Side-chain replacements in a minibinder for biphenyl 2,3-dioxygenase

The site on this Chloroflexota biphenyl 2,3-dioxygenase consists largely of loops, where nonpolar side chains lie among arginines, histidines and exposed backbone groups. The chemical problem is to cover the greasy surface without stranding polar groups that would otherwise bond to water. Every structure and outcome here is computed; no affinity has been measured.

Target sequence: MSNERVASASDIPVGEVRVVECGGRSLAVSNVDGELYAIDNRCTHDDGPLGEGKLRNGRVICPRHGAAFDAKTGRVLSLPAVRNVQAFRVTVDGDDVFIDCEAAS

Starting binder, 89 residues: GNSSNYQIQTVFIKDKNGKLEKIYAQVKYENDKTATISFVYNGEKARATVIASSDSTIIDVTTESGKVLRFKITKVEVGDDIYPLLEEI

Computed backbone of the complex, before any changes:
Amino acid sequence: MSNERVASASDIPVGEVRVVECGGRSLAVSNVDGELYAIDNRCTHDDGPLGEGKLRNGRVICPRHGAAFDAKTGRVLSLPAVRNVQAFRVTVDGDDVFIDCEAAS
Amino acid sequence: GNSSNYQIQTVFIKDKNGKLEKIYAQVKYENDKTATISFVYNGEKARATVIASSDSTIIDVTTESGKVLRFKITKVEVGDDIYPLLEEI
Repeated sequence: MSNERVASASDIPVGEVRVVECGGRSLAVSNVDGELYAIDNRCTHDDGPLGEGKLRNGRVICPRHGAAFDAKTGRVLSLPAVRNVQAFRVTVDGDDVFIDCEAAS
Repeated sequence: GNSSNYQIQTVFIKDKNGKLEKIYAQVKYENDKTATISFVYNGEKARATVIASSDSTIIDVTTESGKVLRFKITKVEVGDDIYPLLEEI
């Protein structure tokens, strides 16, 4: 399994979500209380860019229609989305953020 | 029965006059293609099926008396929280 360096941790402040690229796929990386989590960037409702949305109470909120997903697990938490998004394992070494985006389920 | 996808979701509704109302909806994720939403609106039960293959923001809700209400789905921020908003059209 290869972890790819995708970002500097300092570029993802606490309480915020950002789009990163990993292995040709876009991911939404969230800083939840100092811990980084990654989910697919594509909202399952309309392919909206989750990482351009907001992080609120552990939820990533799609900027288009407000579908919410658990930032840690990708579990769908509100309509209009119906399906979960994939979650990806994040490893942080110093300021370097690594994600194994090839092994995601 | 028990389902890992069964939830009570807070949803806001905006009627045709612009009045905002907080609703506690039952949402059941039937499978990876459909969910059912149920709630009480103006004293009457209402229900809809939401289909994952649609990117429509329009949802038609059928009341128990058979009336169809049409909503546009958006979002509203209340304090630090973000909720689905159904705007009656």

Replacements are always in the binder. Each variant is built on the reference, the best design so far, and takes its place only if predicted to improve on it.

Variant 1. Glu77Asn removes a charge from the binder's sixth strand, where the glutamate grazes target Lys54. With Glu77Asn introduced, predicted affinity holds steady. The asparagine finds no lasting partner, and binder Ile82 leaves target Ile61. Neither lost contact seems to matter much.

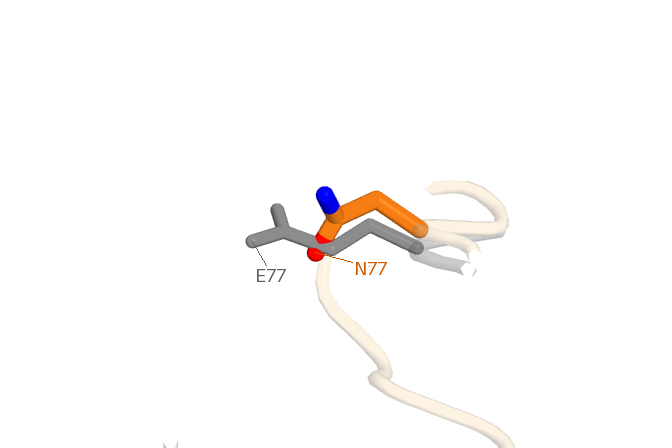
Glu77Asn, with the old side chain in gray and the new in orange; target residues, blue in these close-ups, are too distant to appear. Throughout, dashed lines are the polar contacts of just the one model drawn; the text goes by what most predictions agree on, which may be fewer bonds.

Variant 2. Gln9Glu alters a first-strand residue that hydrogen-bonds to the backbone of target Leu77 and Leu79 and rests against Ser78. Following Gln9Glu, the binder is expected to bind about as tightly as the reference. Only the Leu77 bond goes, and a new contact between binder Tyr29 and target Ser78 may compensate.

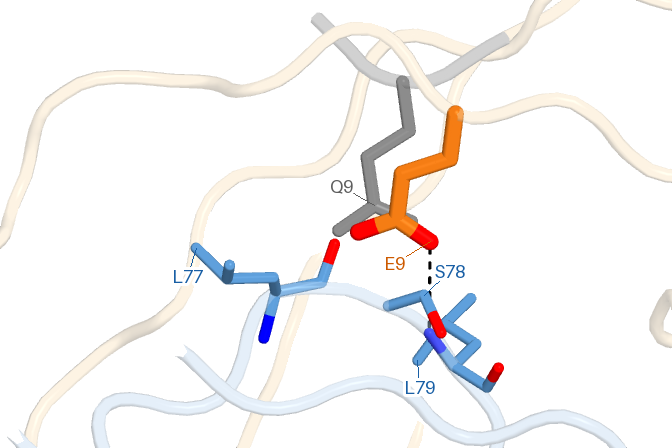
Gln9Glu beside target Leu77, Ser78 and Leu79.

Variant 3. Asn5Asp puts a negative charge on a loop residue that brushes target Arg75. The status of Asn5Asp is that predicted affinity is retained. The aspartate makes no steady contact, so an opposite charge nearby does not guarantee a salt bridge.

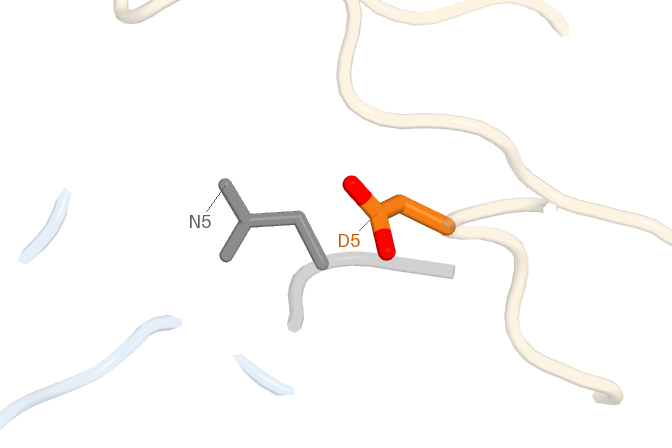
Asn5Asp, with no target residue near enough to draw.

Variant 4. Lys33Ile makes a loop position nonpolar where the lysine only skims target Val82. The takeaway for Lys33Ile is that modelled binding holds steady. Isoleucine skims target Val82 and Arg83, probably burying too little surface to help. Elsewhere, the backbone of binder Asp80 bonds to target Lys54, while binder Ile82 leaves Ile61.

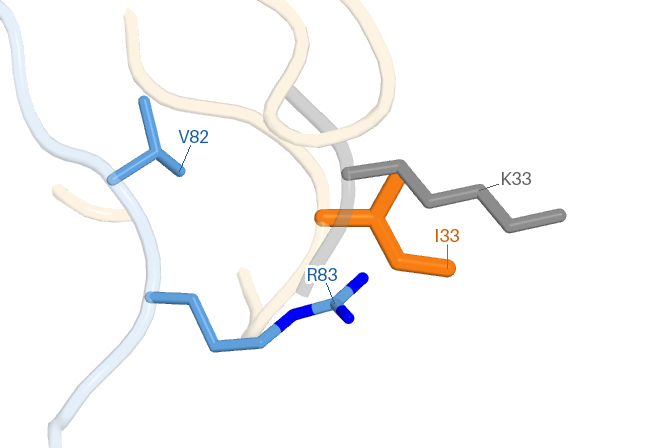
Lys33Ile near target Val82 and Arg83.

Variant 5. Ala52Ile enlarges a loop residue lying against target Val82 and Arg83. With Ala52Ile in place, computed affinity is essentially unchanged. Isoleucine keeps only the Val82 contact, and binder Asp81 gains a salt bridge to target Arg59. The extra bulk appears tolerated but unrewarded.

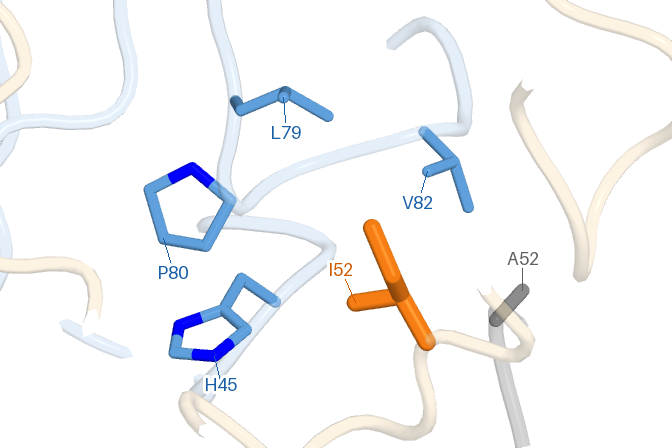
Ala52Ile with target His45, Leu79, Pro80 and Val82.

Variant 6. Ser4Gln lengthens a loop residue whose backbone hydrogen-bonds to target Arg75. Following Ser4Gln, the binder should match the reference in predicted affinity. The glutamine has no stable contact, suggesting that this bond near the chain's end is dispensable.

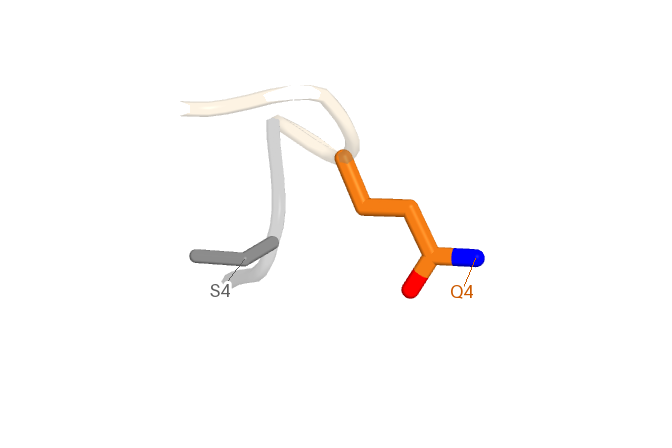
Ser4Gln, with no target residue within drawing range.

Variant 7. Gln9Asn shortens by one methylene the amide that touches target Ser78 and bonds to the backbone of Leu77 and Leu79. Predicted affinity improves, and Gln9Asn enters the reference. Asparagine keeps all three interactions. Binder Tyr29 now packs against target Leu79 and bonds to the Ala81 backbone, while binder Ile82 shifts from target Ile61 to Pro63. The shorter amide may let the binder's sheet settle closer to the loop.

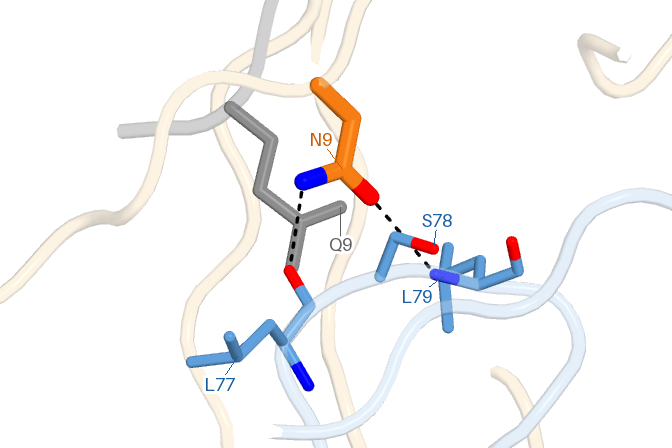
Gln9Asn alongside target Leu77, Ser78 and Leu79.

Variant 8. Asn9Phe + Lys75Met replaces two polar residues. Asn9 bonds to the backbone of target Leu77 and Leu79, while Lys75, in the sixth strand, bonds to the backbone of target Pro63 and lies against Arg64. The takeaway for this pair is that predicted binding deteriorates sharply. No reliable pose emerges. Neither new side chain can donate a hydrogen bond, a plausible cause, though their separate effects are unknown.

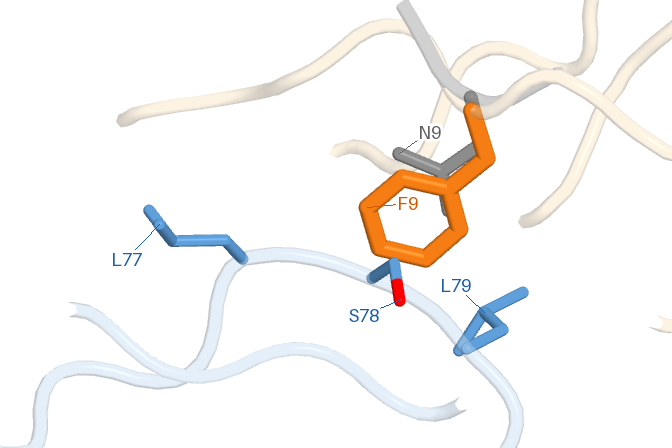
Asn9Phe, overlaid on the earlier pose, with target Leu77, Ser78 and Leu79.

Variant 9. Lys75Ile alone changes the residue that meets target Pro63 and Arg64. With Lys75Ile introduced, predicted affinity falls. Isoleucine packs against target His65, but the Pro63 bond is gone, as is the bond from binder Tyr29 to target Ala81. New contacts from binder Asp55, Thr57 and Asp80 do not make up the difference. The lysine's amine, a good partner for a backbone carbonyl, is probably what is missed.

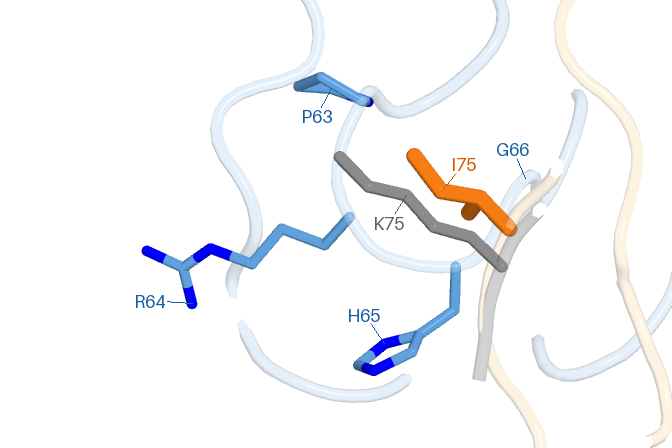
Lys75Ile with target Pro63, Arg64, His65 and Gly66.

Variant 10. Gln7Glu adds charge to a first-strand residue in glancing contact with target Leu77. Following Gln7Glu, the binder is predicted to bind about as tightly as before. Glutamate forms salt bridges with target Arg59 and Arg75 and packs against Leu77, while binder Val50 loses target Val82. Exposed ion pairs may barely repay the cost of shedding water.

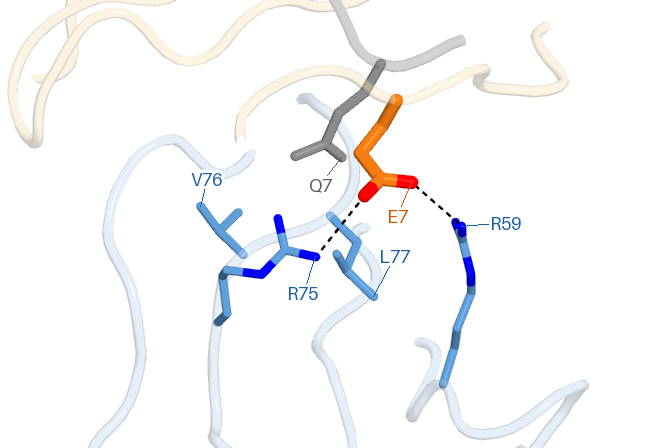
Gln7Glu among target Arg59, Arg75, Val76 and Leu77.

Variant 11. Pro84Met replaces a seventh-strand proline that rests on target Gly66. Computed affinity improves over the reference, so Pro84Met is carried forward. Methionine reaches target Leu79 and Pro80, probably burying more nonpolar surface, and restores the backbone NH that proline lacks. Binder Asp55, Ser56 and Ile73 also gain contacts, with target Asp46, His45 and His65 respectively.

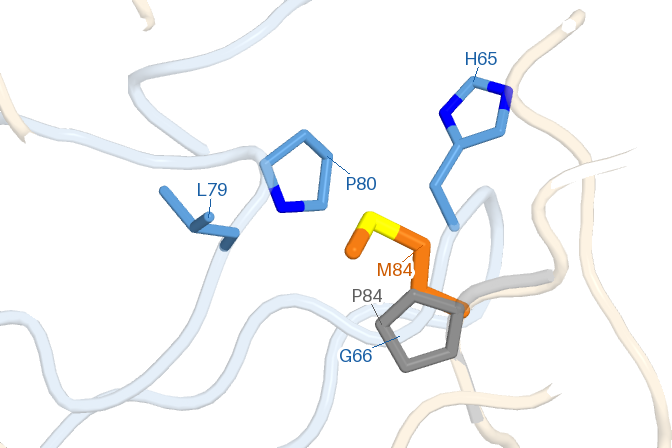
Pro84Met with target His65, Gly66, Leu79 and Pro80.

Variant 12. Thr74Ala trims a sixth-strand residue that only grazes target His65. The takeaway for Thr74Ala is that predicted binding improves, and the replacement joins the reference. Alanine grazes His65 just as threonine does, and binder Asp55 leaves target Asp46. The contacts offer no clear explanation for the gain.

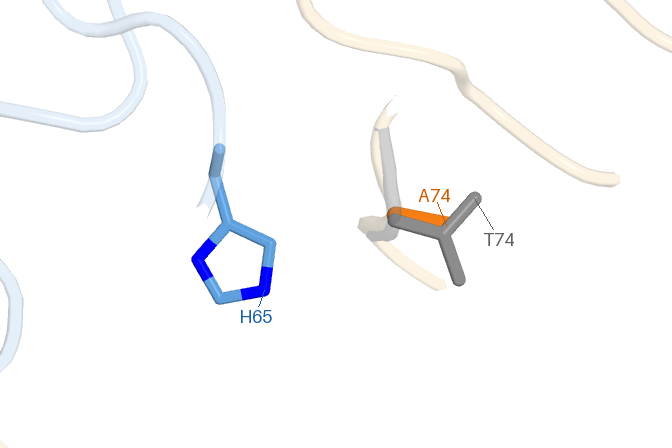
Thr74Ala next to target His65.

Variant 13. Lys75Ser puts a small hydroxyl in place of the long side chain that bonds to target Pro63 and lies along Arg64. With Lys75Ser introduced, modelled affinity drops. Serine merely brushes target His65 and Gly66, apparently too short to take over the bond. Despite some gains elsewhere, binder Asn9 loses target Ser78 and Leu79, and binder Tyr29 loses Leu77, so the disturbance spreads across the interface.

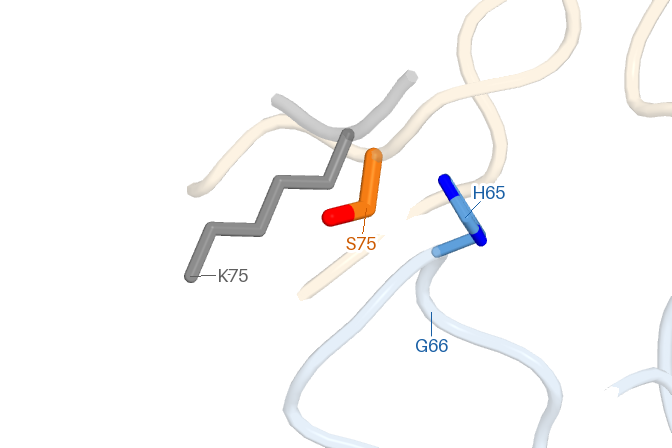
Lys75Ser near target His65 and Gly66.

Variant 14. Met84Leu changes a residue that now covers target Leu79 and Pro80 and shares a backbone-to-backbone hydrogen bond with His65. Following Met84Leu, the binder is expected to bind as tightly as the reference. Leucine keeps both packing contacts without the hydrogen bond, suggesting that nonpolar coverage is what counts here.

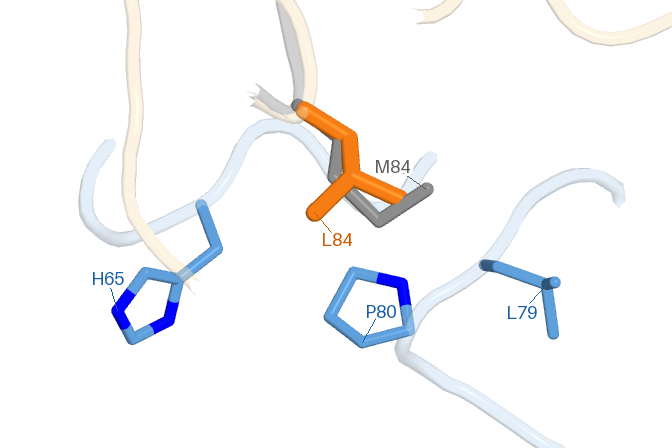
Met84Leu with target His65, Leu79 and Pro80.

Variant 15. Thr34Met + Ile73Tyr enlarges a third-strand residue that skims target Val82 and a sixth-strand residue that sits against target His65 and Pro80. Predicted affinity is retained. Both new side chains repeat the old contacts, so the added size seems to find nothing further to grip.

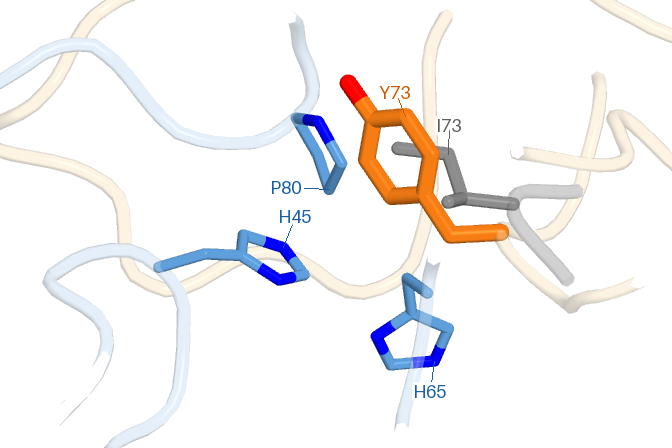
Ile73Tyr with target His45, His65 and Pro80.

Variant 16. Gln7Asn shortens the amide that lightly touches target Leu77. The takeaway for Gln7Asn is that computed binding holds steady. Asparagine bonds to the Leu77 backbone, and binder Asp55 regains target Asp46. As with glutamate here, an added polar contact may simply substitute for one with water.

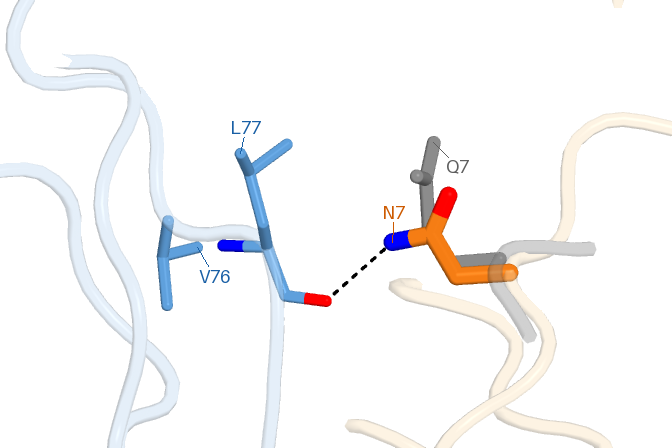
Gln7Asn beside target Val76 and Leu77.

Variant 17. Lys75Phe places an aromatic ring where lysine bonds to target Pro63 and touches Arg64. With Lys75Phe introduced, predicted affinity declines. The ring packs against target Pro63, His65 and Gly66, but binder Asn9 and Tyr29 lose the same contacts as with serine. Isoleucine, serine and phenylalanine all forfeit the Pro63 bond, which points to a need for a long hydrogen-bond donor.

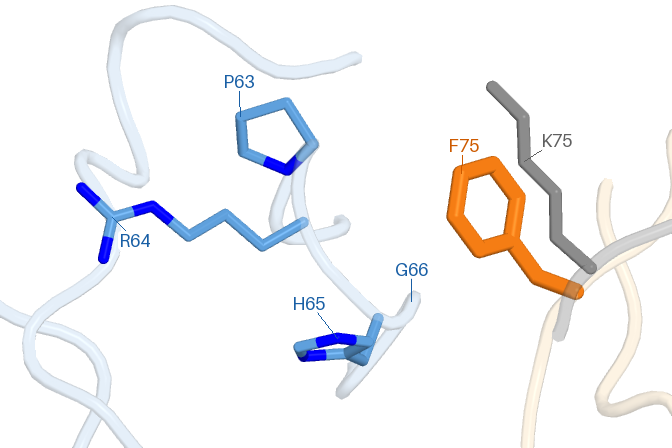
Lys75Phe with target Pro63, Arg64, His65 and Gly66.

Variant 18. Val50Leu + Ile82Gly enlarges a fourth-strand residue touching target Leu79 and removes a seventh-strand side chain touching target Pro63. Following this pair, the binder is predicted to bind far less tightly, and no pose can be assigned with confidence. Leucine may crowd Leu79, or glycine may uncover Pro63 and loosen the binder's strand; the variant cannot distinguish these causes.

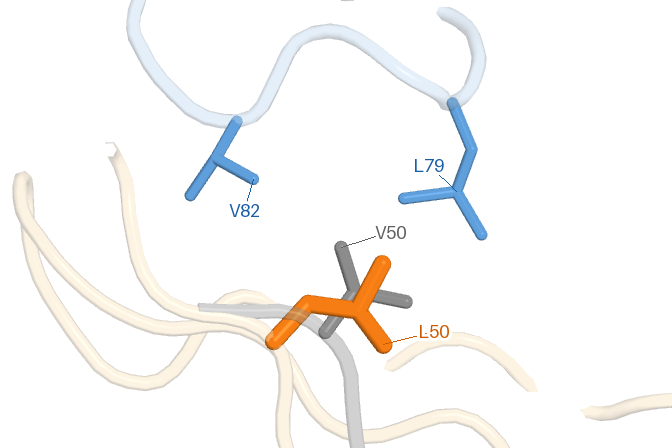
Val50Leu near target Leu79 and Val82.

Variant 19. Lys33Glu + Ile82Val reverses the charge of a loop residue that skims target Val82 and Arg83, and shortens the side chain resting on target Pro63. Predicted affinity improves, and the pair enters the reference. Glu33 forms a salt bridge with target Arg83, while the new valine contacts target Pro63 and Gly66. Charge pairing, a snugger fit or both could be responsible.

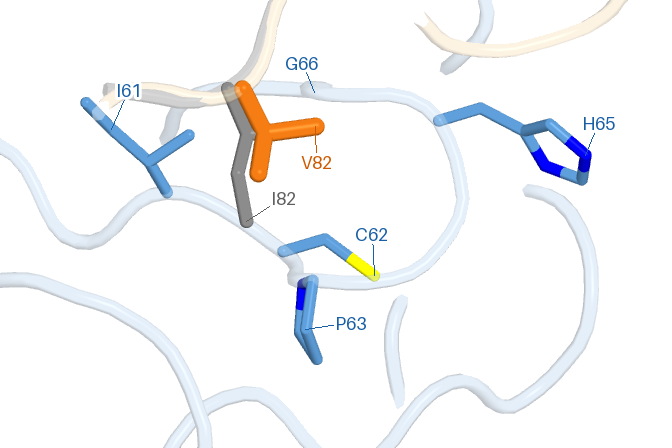
Ile82Val with target Ile61, Cys62, Pro63, His65 and Gly66.

The best design carries Gln9Asn + Lys33Glu + Thr74Ala + Ile82Val + Pro84Met. It has a confidently modelled interface and is predicted to bind far better than the starting design.

Final binder: GNSSNYQINTVFIKDKNGKLEKIYAQVKYENDETATISFVYNGEKARATVIASSDSTIIDVTTESGKVLRFKIAKVEVGDDVYMLLEEI

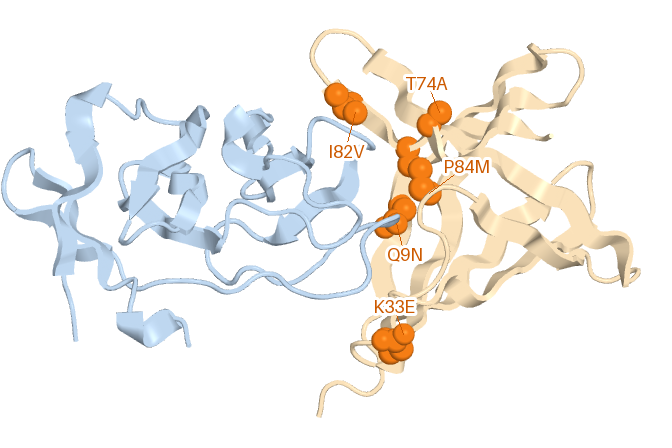
The final complex, with the target in pale blue, the binder in pale orange and the side chains that differ from the start as orange spheres.

For this target, the predictions favor a nonpolar center flanked by hydrogen bonds to exposed backbone. Binder Val27, Tyr29, Ile37, Val50 and Met84 surround target Leu79, while binder Ile73 and Met84 cover target Pro80. Position 84 does better with methionine than proline, and leucine serves about equally well. Binder Tyr29, never itself replaced, also bonds to the backbone of target Ser78, Leu79 and Ala81.

On the flanks, the predictions favor a short amide at binder position 9, facing the backbone of target Leu77 and Leu79, and lysine at position 75, reaching the backbone of target Pro63. Binder Glu33 opposite target Arg83 and binder Val82 against target Pro63 are supported only as a pair, and Ala74 helps for unclear reasons.

The changes to avoid are short or nonpolar substitutes for binder Lys75, and the combinations Asn9Phe + Lys75Met and Val50Leu + Ile82Gly. The replacements tried at binder positions 4, 5, 7, 52 and 77 bring no predicted benefit, even when they add a salt bridge or hydrogen bond.